Engineer: A lysine on one strand of our target meets four nanobody side chains at the edge of a hydrophobic patch. The target is small ribosomal subunit protein uS17 from Phytoplasma australiense.

Its sequence is: MKRNSRKTFVGKVVSDKMQKTITVVVDIYKKDPLYGKRVRQSKKFHVHDEEQVAKIGNLVNFMETRPLSKTKKFRLLKVLSHGKESEVRHSGETK

The starting nanobody is: QVQLQESGGGLVQAGGSLRLSCAVSGSLSSNYFMGWYRQAPGKQREFVASITSKGSTDYRDSVKGRFTISRDNAKNTVYLQMNSLKPEDTAVYYCNALLIDGYYYGESEDYWGQGTQVTVSS

Backbone model:
């Protein structure tokens, strides 16, 4: 029962400086209801990484869990990718 | 439901090659990750390689250039070609599929194979 109705997320690790805690950014594309354009929003999550297996740049899968602290309600499930460097077409594109 | 069936493991000499296969029965969602993970005795399971529904791939640094993940859509099978094998690659290799329903907020279904042993001797 409990293993198939929880929200899970995929995001990129942006900090691993805290004790057994990573900060993960999830990029969300929403269609603007008025104009139909895609709008990118980012949310940050504090994710428990008990074994400290995730590093900055990794793409990870994580899920909601019972609160581990007042700001940490998520735990790492697995690393999905060690990540290509963030040079993948973002700000500062030059010719 | 999705079932994953791994094959291709075995004993091989250092420097040798193996190809692991993960046959997928059932339907994948339009948005998914599939990947290979490995676990040596007494160690935690670690990421090896991944491929997305869009075909984007990535690898653990220690296997880049030696391992290649690929997918044959016609056969509904994911492969891990492992070349230049080293004793430190010895582990049980697991196939994983993470089926994502919706963009980033949907329920996910996490499926694992039973694992296939890879042993690399010197």
């Amino acid at each position: 029962m409990k293993r198939n109705s929880r929200k899970t997320f995929v995001g990129k690790v942006v900090s691993d400086k805290m004790q057994k805690t990573i900060t993960v950014v999830v990029d969300i594309y929403k269609k603007d209801p008025l104009y139909g354009k895609r709008v990118r929003q980012s949310k940050k999550f504090h994710v428990h990484d008990e074994e400290q297996v995730a590093k900055i740049g990794n793409l990870v899968n994580f899920m909601e869990t019972r609160p581990l602290s007042k700001t940490k309600k998520f735990r790492l499930l697995k690393v999905l990718s060690h990540g290509k460097e963030s040079e993948v077409r973002h700000s500062g594109e030059t010719k | 439901q999705v079932q994953l069936q791994e094959s291709g493991g075995g004993l091989v000499q250092a420097g040798g090659s193996l190809r692991l296969s993960c046959a997928v029965s059932g339907s994948l969602s339009s948005n998914y990750f599939m990947g290979w993970y490995r676990q040596a005795p007494g160690k935690q399971r670690e990421f090896v390689a991944s491929i997305t529904s869009k075909g984007s791939t990535d690898y653990r640094d220690s296997v880049k250039g030696r391992f290649t993940i690929s997918r044959d859509n016609a056969k509904n099978t994911v492969y891990l070609q492992m070349n230049s094998l080293k004793p430190e690659d010895t582990a049980v290799y697991y196939c994983n599929a993470l089926l994502i329903d919706g963009y980033y907020y949907g329920e996910s279904e996490d499926y694992w194979g039973q694992g296939t042993q890879v042993t690399v001797s010197s």

Analyst: That lysine is target K78, contacted by binder Y37, N96, D110 and W112. Numbering is sequential along each chain, with no antibody scheme. All structures and outcomes here are computed, and none is backed by experiment. Each design is compared with the baseline, the best so far.

Engineer: What does Y to G at position 104 in CDR3 do? The tyrosine only grazes target F9, V10 and V26 through Y29.

Analyst: Predicted binding is about unchanged, so the baseline stays. Glycine brushes target V10 and V26, and the ring seems dispensable here.

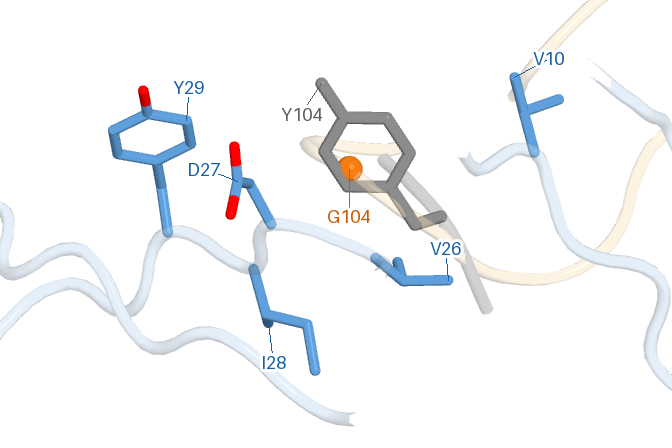
Y to G at position 104, with the old side chain gray, the new residue orange, and target V10 and V26 through Y29 blue. Here and below, any dashes link polar atoms that lie close in one sampled model; a bond that most other predictions lack is treated as absent in the text.

Engineer: Take L to V at position 98, G to E at 102, Y to L at 105 and E to P at 107. L98 rests on target N61 and L80, and Y105 on target F9 and I28. G102 has no steady partner, and E107 skims target S5 and R6.

Analyst: This design outperforms the start in silico and becomes the baseline. V98 keeps target N61, L105 meets target Y29, P107 lies against target F9, and E102 stays free. Binder S108 gains backbone hydrogen bonds with target T8 and F9. Proline may brace the loop along that strand, though no substitution is isolated.

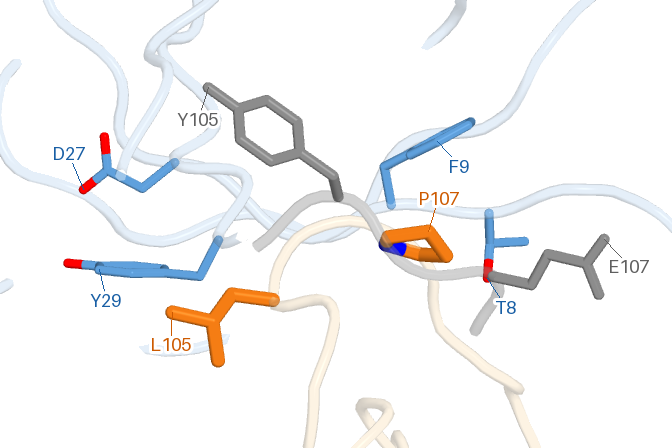
Y to L at position 105 and E to P at 107 near target T8, F9 and Y29, with the old binder overlaid on the new pose.

Engineer: What about F to L at position 33, L to I at 105, G to Y at 106 and S to L at 108? F33 covers target V10, L59 and L80, and L105 touches target Y29. G106 pairs backbones with target V10, while S108 hydrogen-bonds to target T8, F9 and N61.

Analyst: They are predicted to impair binding severely, leaving no reliable pose. Bulk at 106 and 108 may push the paired backbones apart.

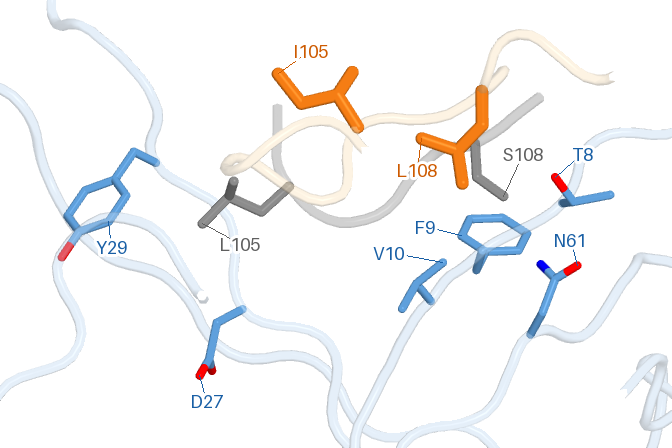
S to L at position 108 and L to I at 105, near target T8, F9, Y29 and N61.

Engineer: And L to A at position 105 with S to G at 108, trimming the side chains that reach target Y29, T8, F9 and N61?

Analyst: The pair underperforms in silico. G108 still pairs backbones with target T8, but the hydroxyl bonds vanish. A105 only skims the target, and binder Y103 takes over target Y29. Either trimming could explain the loss.

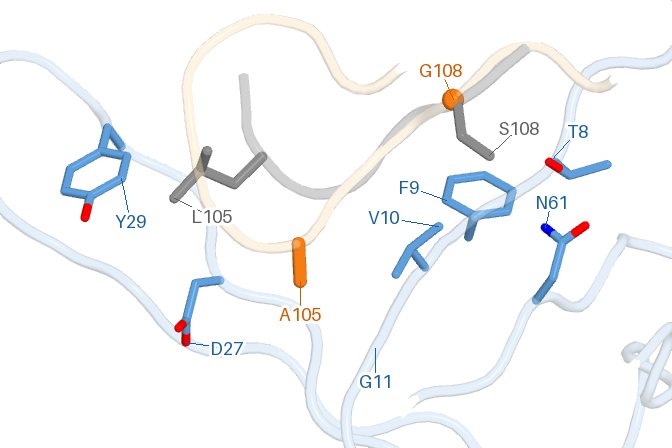
S to G at position 108 and L to A at 105, near target T8, V10, Y29 and N61.

Engineer: Consider F to G at position 33, Y to S at 104, G to M at 106 and S to N at 108. F33 covers the hydrophobic patch, Y104 grazes target Y29, and the others bond to the target's T8 to V10 strand.

Analyst: This design underperforms by a wide margin in silico, with no dependable placement. It plausibly uncovers the patch while crowding the strand.

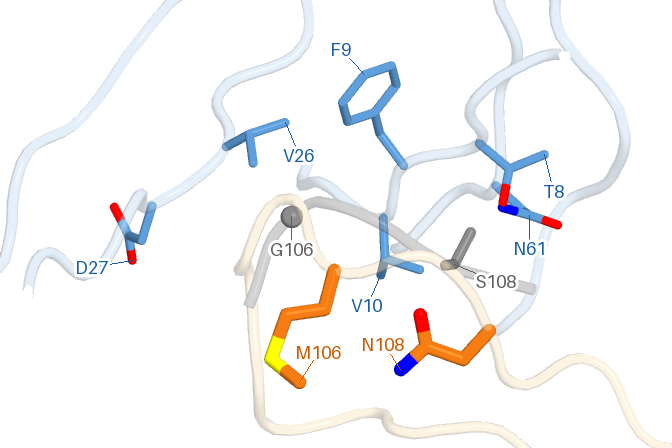
S to N at position 108 and G to M at 106, near target T8, F9 and V10.

Engineer: What does S to V at position 108 do alone, replacing the hydroxyl that bonds to target T8, F9 and N61?

Analyst: It is predicted to impair binding. Valine keeps the backbone bonds to target T8 and nestles against target T8 through V10, while binder V98 loses target N61. Nonpolar packing apparently cannot repay the lost hydrogen bonds.

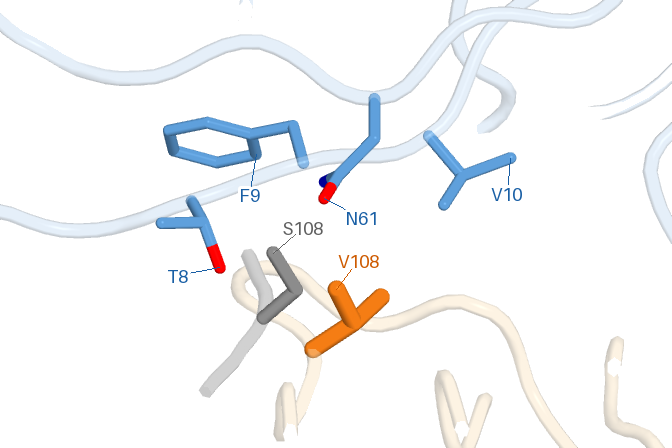
S to V at position 108, with target T8, F9, V10 and N61.

Engineer: How about N to D at position 96, where asparagine leans on target K78?

Analyst: It ties with the baseline in silico and is not kept. Aspartate retains the contact and adds a salt bridge. Since binder D110 already pairs with that lysine, a second charge may barely cover the cost of shedding water.

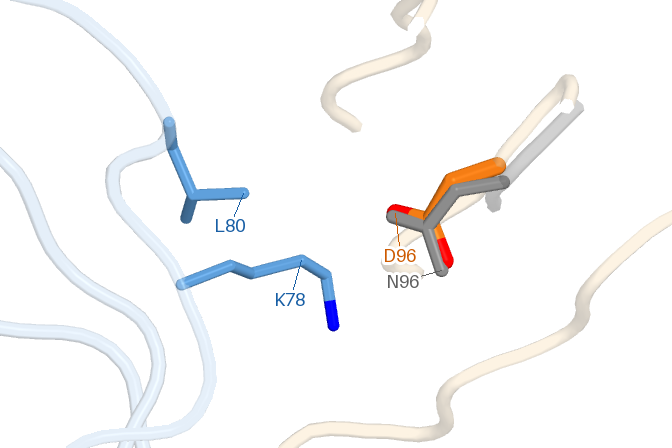
N to D at position 96, with target K78 and L80.

Engineer: And F to V at position 33 with V to D at 98? F33 sits on target V10, L59 and L80, and V98 on target N61.

Analyst: Predicted binding is greatly impaired, and no trustworthy pose emerges. Less hydrophobic cover or a partly buried charge could be responsible.

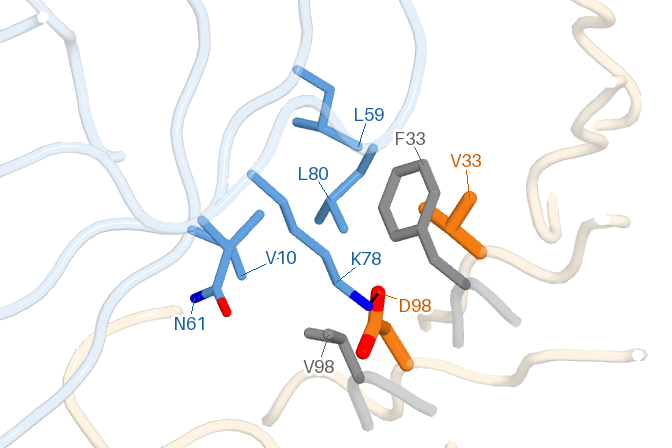
F to V at position 33 and V to D at 98, with target V10, L59, N61 and L80.

Engineer: What about S to K at position 108, at the bonds to target T8, F9 and N61?

Analyst: That alone underperforms drastically in silico, without a settled pose. Lysine is probably too long for a place so close to the target backbone.

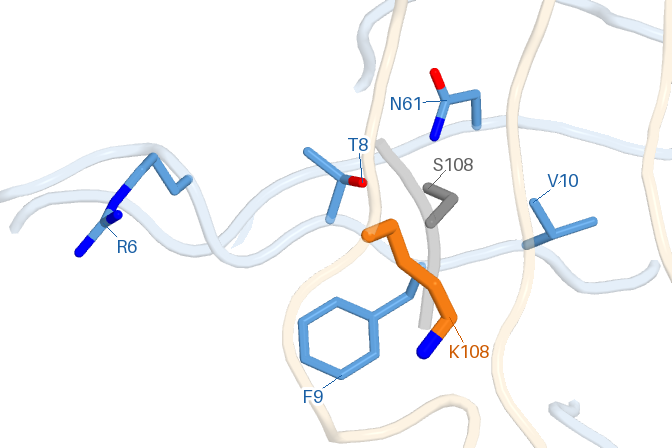
S to K at position 108, with target R6, T8, F9 and N61.

Engineer: Take I to A at position 100 and D to Y at 110. I100 contacts target V10, and D110 forms the salt bridge with target K78.

Analyst: Together they are predicted to impair binding sharply, and the complex is left uncertain. Alanine has less reach and tyrosine lacks the charge, so either could matter.

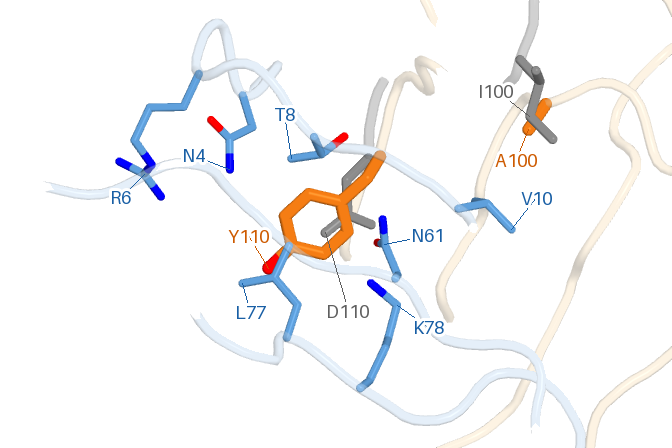
D to Y at position 110 and I to A at 100, near target V10 and K78.

Engineer: Consider S to H at position 56, N to R at 96, L to V at 105 and S to T at 108. S56 has no steady partner, N96 touches target K78, L105 touches target Y29, and S108 bonds to the strand.

Analyst: In silico this heavily underperforms, with no credible pose. Arginine may repel target K78, and threonine's extra methyl may crowd the strand, but their effects cannot be separated.

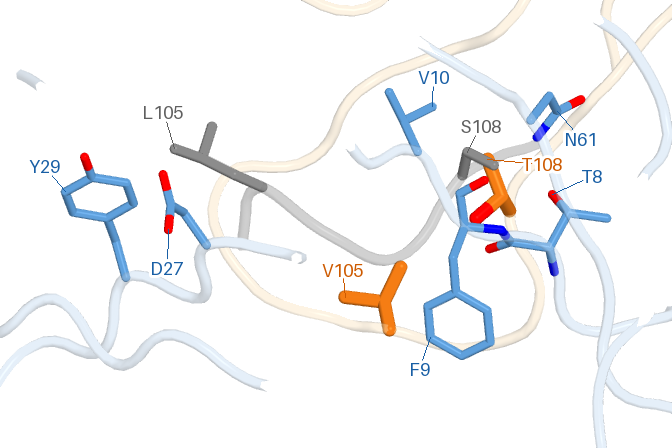
S to T at position 108 and L to V at 105 near target T8, F9 and Y29, with the variant overlaid on the earlier pose.

Engineer: And L to H at position 105 with S to Q at 108, again at target Y29 and the strand?

Analyst: Modelled binding is strongly impaired, and new contacts cannot be assigned. Glutamine can hydrogen-bond, but probably reaches too far to imitate serine. Histidine may contribute too.

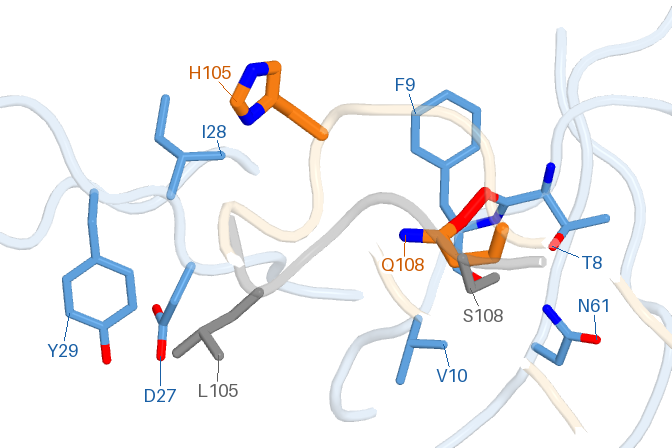
S to Q at position 108 and L to H at 105, near target T8, F9, Y29 and N61.

Engineer: What does F to Q at position 33 do alone, over target V10, L59 and L80?

Analyst: It is predicted to impair binding severely, with no reliable pose. This isolates position 33 and suggests that a polar amide cannot replace the ring on that greasy surface.

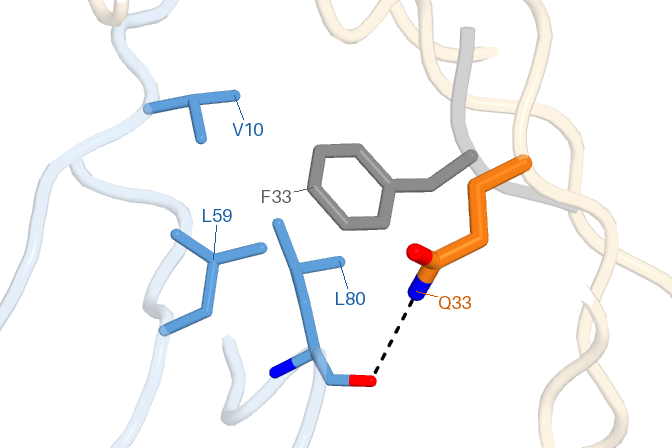
F to Q at position 33, with target V10, L59 and L80.

Engineer: Take F to Y at position 33, Y to R at 59, S to E at 108 and D to S at 110. Y59 grazes target H82, and the others hold the patch, the strand and target K78.

Analyst: The design greatly underperforms in silico and finds no convincing placement. Three contact regions change together, so this says little about tyrosine itself at 33.

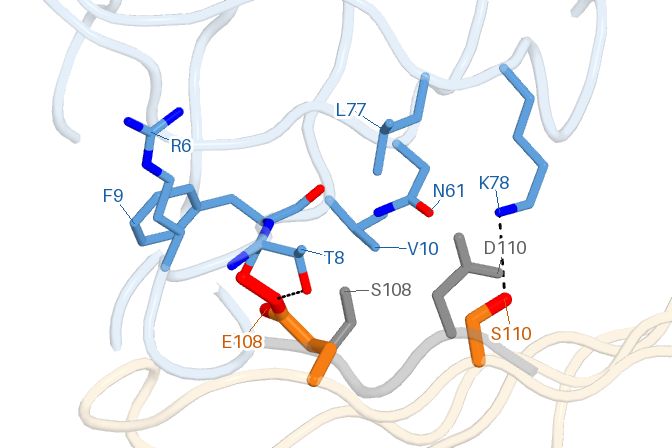
S to E at position 108 and D to S at 110, near target T8, N61 and K78.

Engineer: How about T to N at position 57 with Y to W at 104? T57 has no steady contact, and Y104 brushes target Y29.

Analyst: They are predicted to improve binding, and both join the baseline. N57 stays free and W104 merely skims target V10, so their own contacts do not explain it. The pose shifts, bringing binder Y103 onto target Y29 and binder L105 onto target V10 and G11, which suggests an indirect benefit.

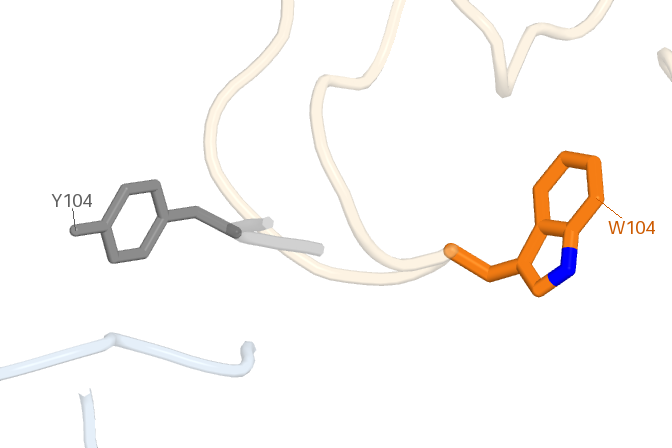
Y to W at position 104, with the old binder overlaid on the new pose.

Engineer: And Y to G at position 103, whose ring now lies on target Y29?

Analyst: It outperforms the baseline in silico and is carried forward. G103 has no steady contact, but binder L105 gains target K12 and V26. Binder S108 loses its packing on target F9 and its bond to target N61. Glycine's flexibility may let the loop seat the leucine better.

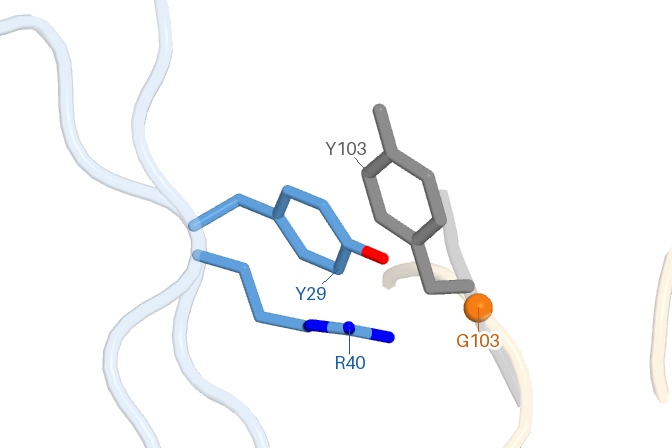
Y to G at position 103, with target Y29 and R40.

Engineer: What about F to R at position 33 with S to R at 108? F33 now covers target L59 and L80, and S108 bonds to target T8 and F9.

Analyst: This underperforms badly in silico, and the pose moves. R33 keeps target L80 and forms a salt bridge with target E85, but R108 only grazes target R3. Binder V98 and I100 lose their packing. The new charge pair apparently cannot offset the loosened CDR3.

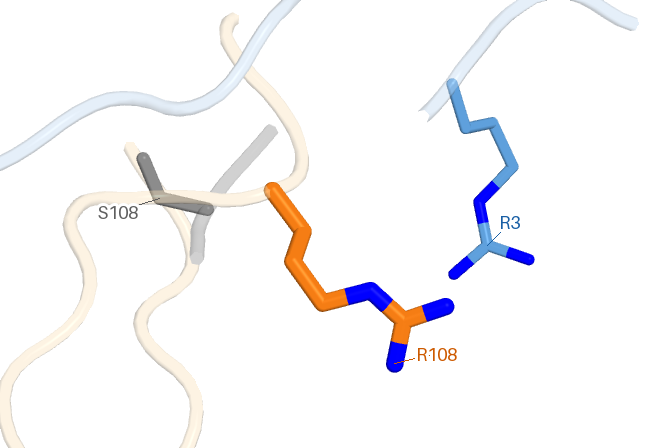
S to R at position 108 near target R3, with the old binder overlaid on the new pose.

Engineer: Consider F to Q at position 33, S to N at 50, Y to F at 59 and N to L at 96. F33 covers the patch, S50 bonds to target L80's backbone, Y59 brushes target H82, and N96 touches target K78.

Analyst: Predicted binding is severely impaired, with no dependable pose. Glutamine at 33 is enough to do that on an earlier baseline, so the others cannot be judged.

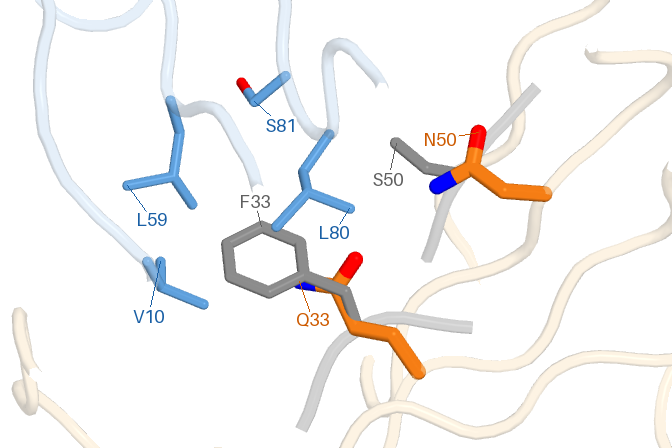
F to Q at position 33 and S to N at 50, with target L59, L80 and S81.

Engineer: And D to P at position 58, S to Y at 108, E to D at 109 and D to S at 110? D58 hydrogen-bonds to target S81 and H82, S108 holds the strand, E109 skims target T8, and D110 pairs with target K78.

Analyst: The combination underperforms by far in silico, leaving the pose unresolved. Removing several polar anchors at once is the likely cause.

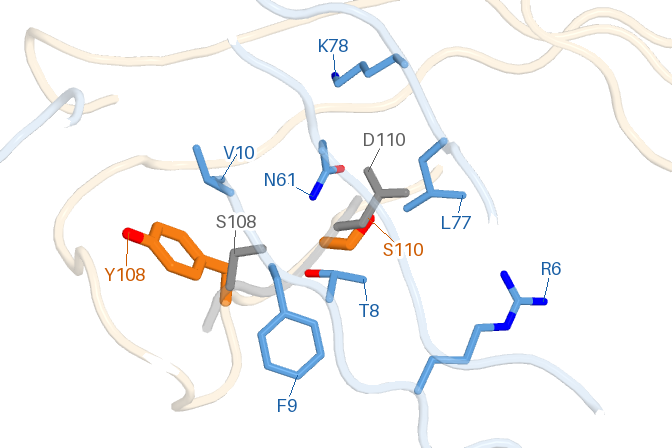
S to Y at position 108 and D to S at 110, near target T8, F9 and K78.

Engineer: Which design is best overall?

Analyst: The one that adds Y to G at position 103, and also carries N57, V98, E102, W104, L105 and P107. It far outperforms the start in silico, with a confidently predicted interface.

Its sequence is: QVQLQESGGGLVQAGGSLRLSCAVSGSLSSNYFMGWYRQAPGKQREFVASITSKGSNDYRDSVKGRFTISRDNAKNTVYLQMNSLKPEDTAVYYCNAVLIDEGWLGPSEDYWGQGTQVTVSS

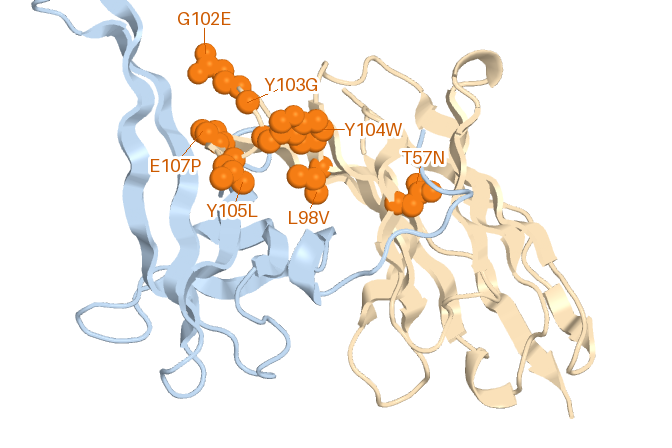
The whole final complex, with the target pale blue, the binder pale orange, and side chains that differ from the start as orange spheres.

Engineer: So what does this target want from a binder?

Analyst: The predictions favor a CDR3 that pairs backbones with the target: binder S108 with target T8, G106 with target V10, and L105 with target D27. Position 108 suits serine's small hydroxyl, and every design replacing it underperforms in silico. Nonpolar side chains surround that pairing, with binder I100 on target V10, L105 on target G11, K12 and V26, and P107 on target F9 and I28. Glycine is favored over tyrosine at 103.

They also favor phenylalanine at 33 over target L59 and L80. The best design keeps an acid at 110 for target K78, retains polar S50 and D58 along target L80 to H82, and pairs E102 with target R38, although none of these is tested alone. The predictions argue against long or nonpolar side chains at 108, polar replacements at 33, and counting on an extra salt bridge to help.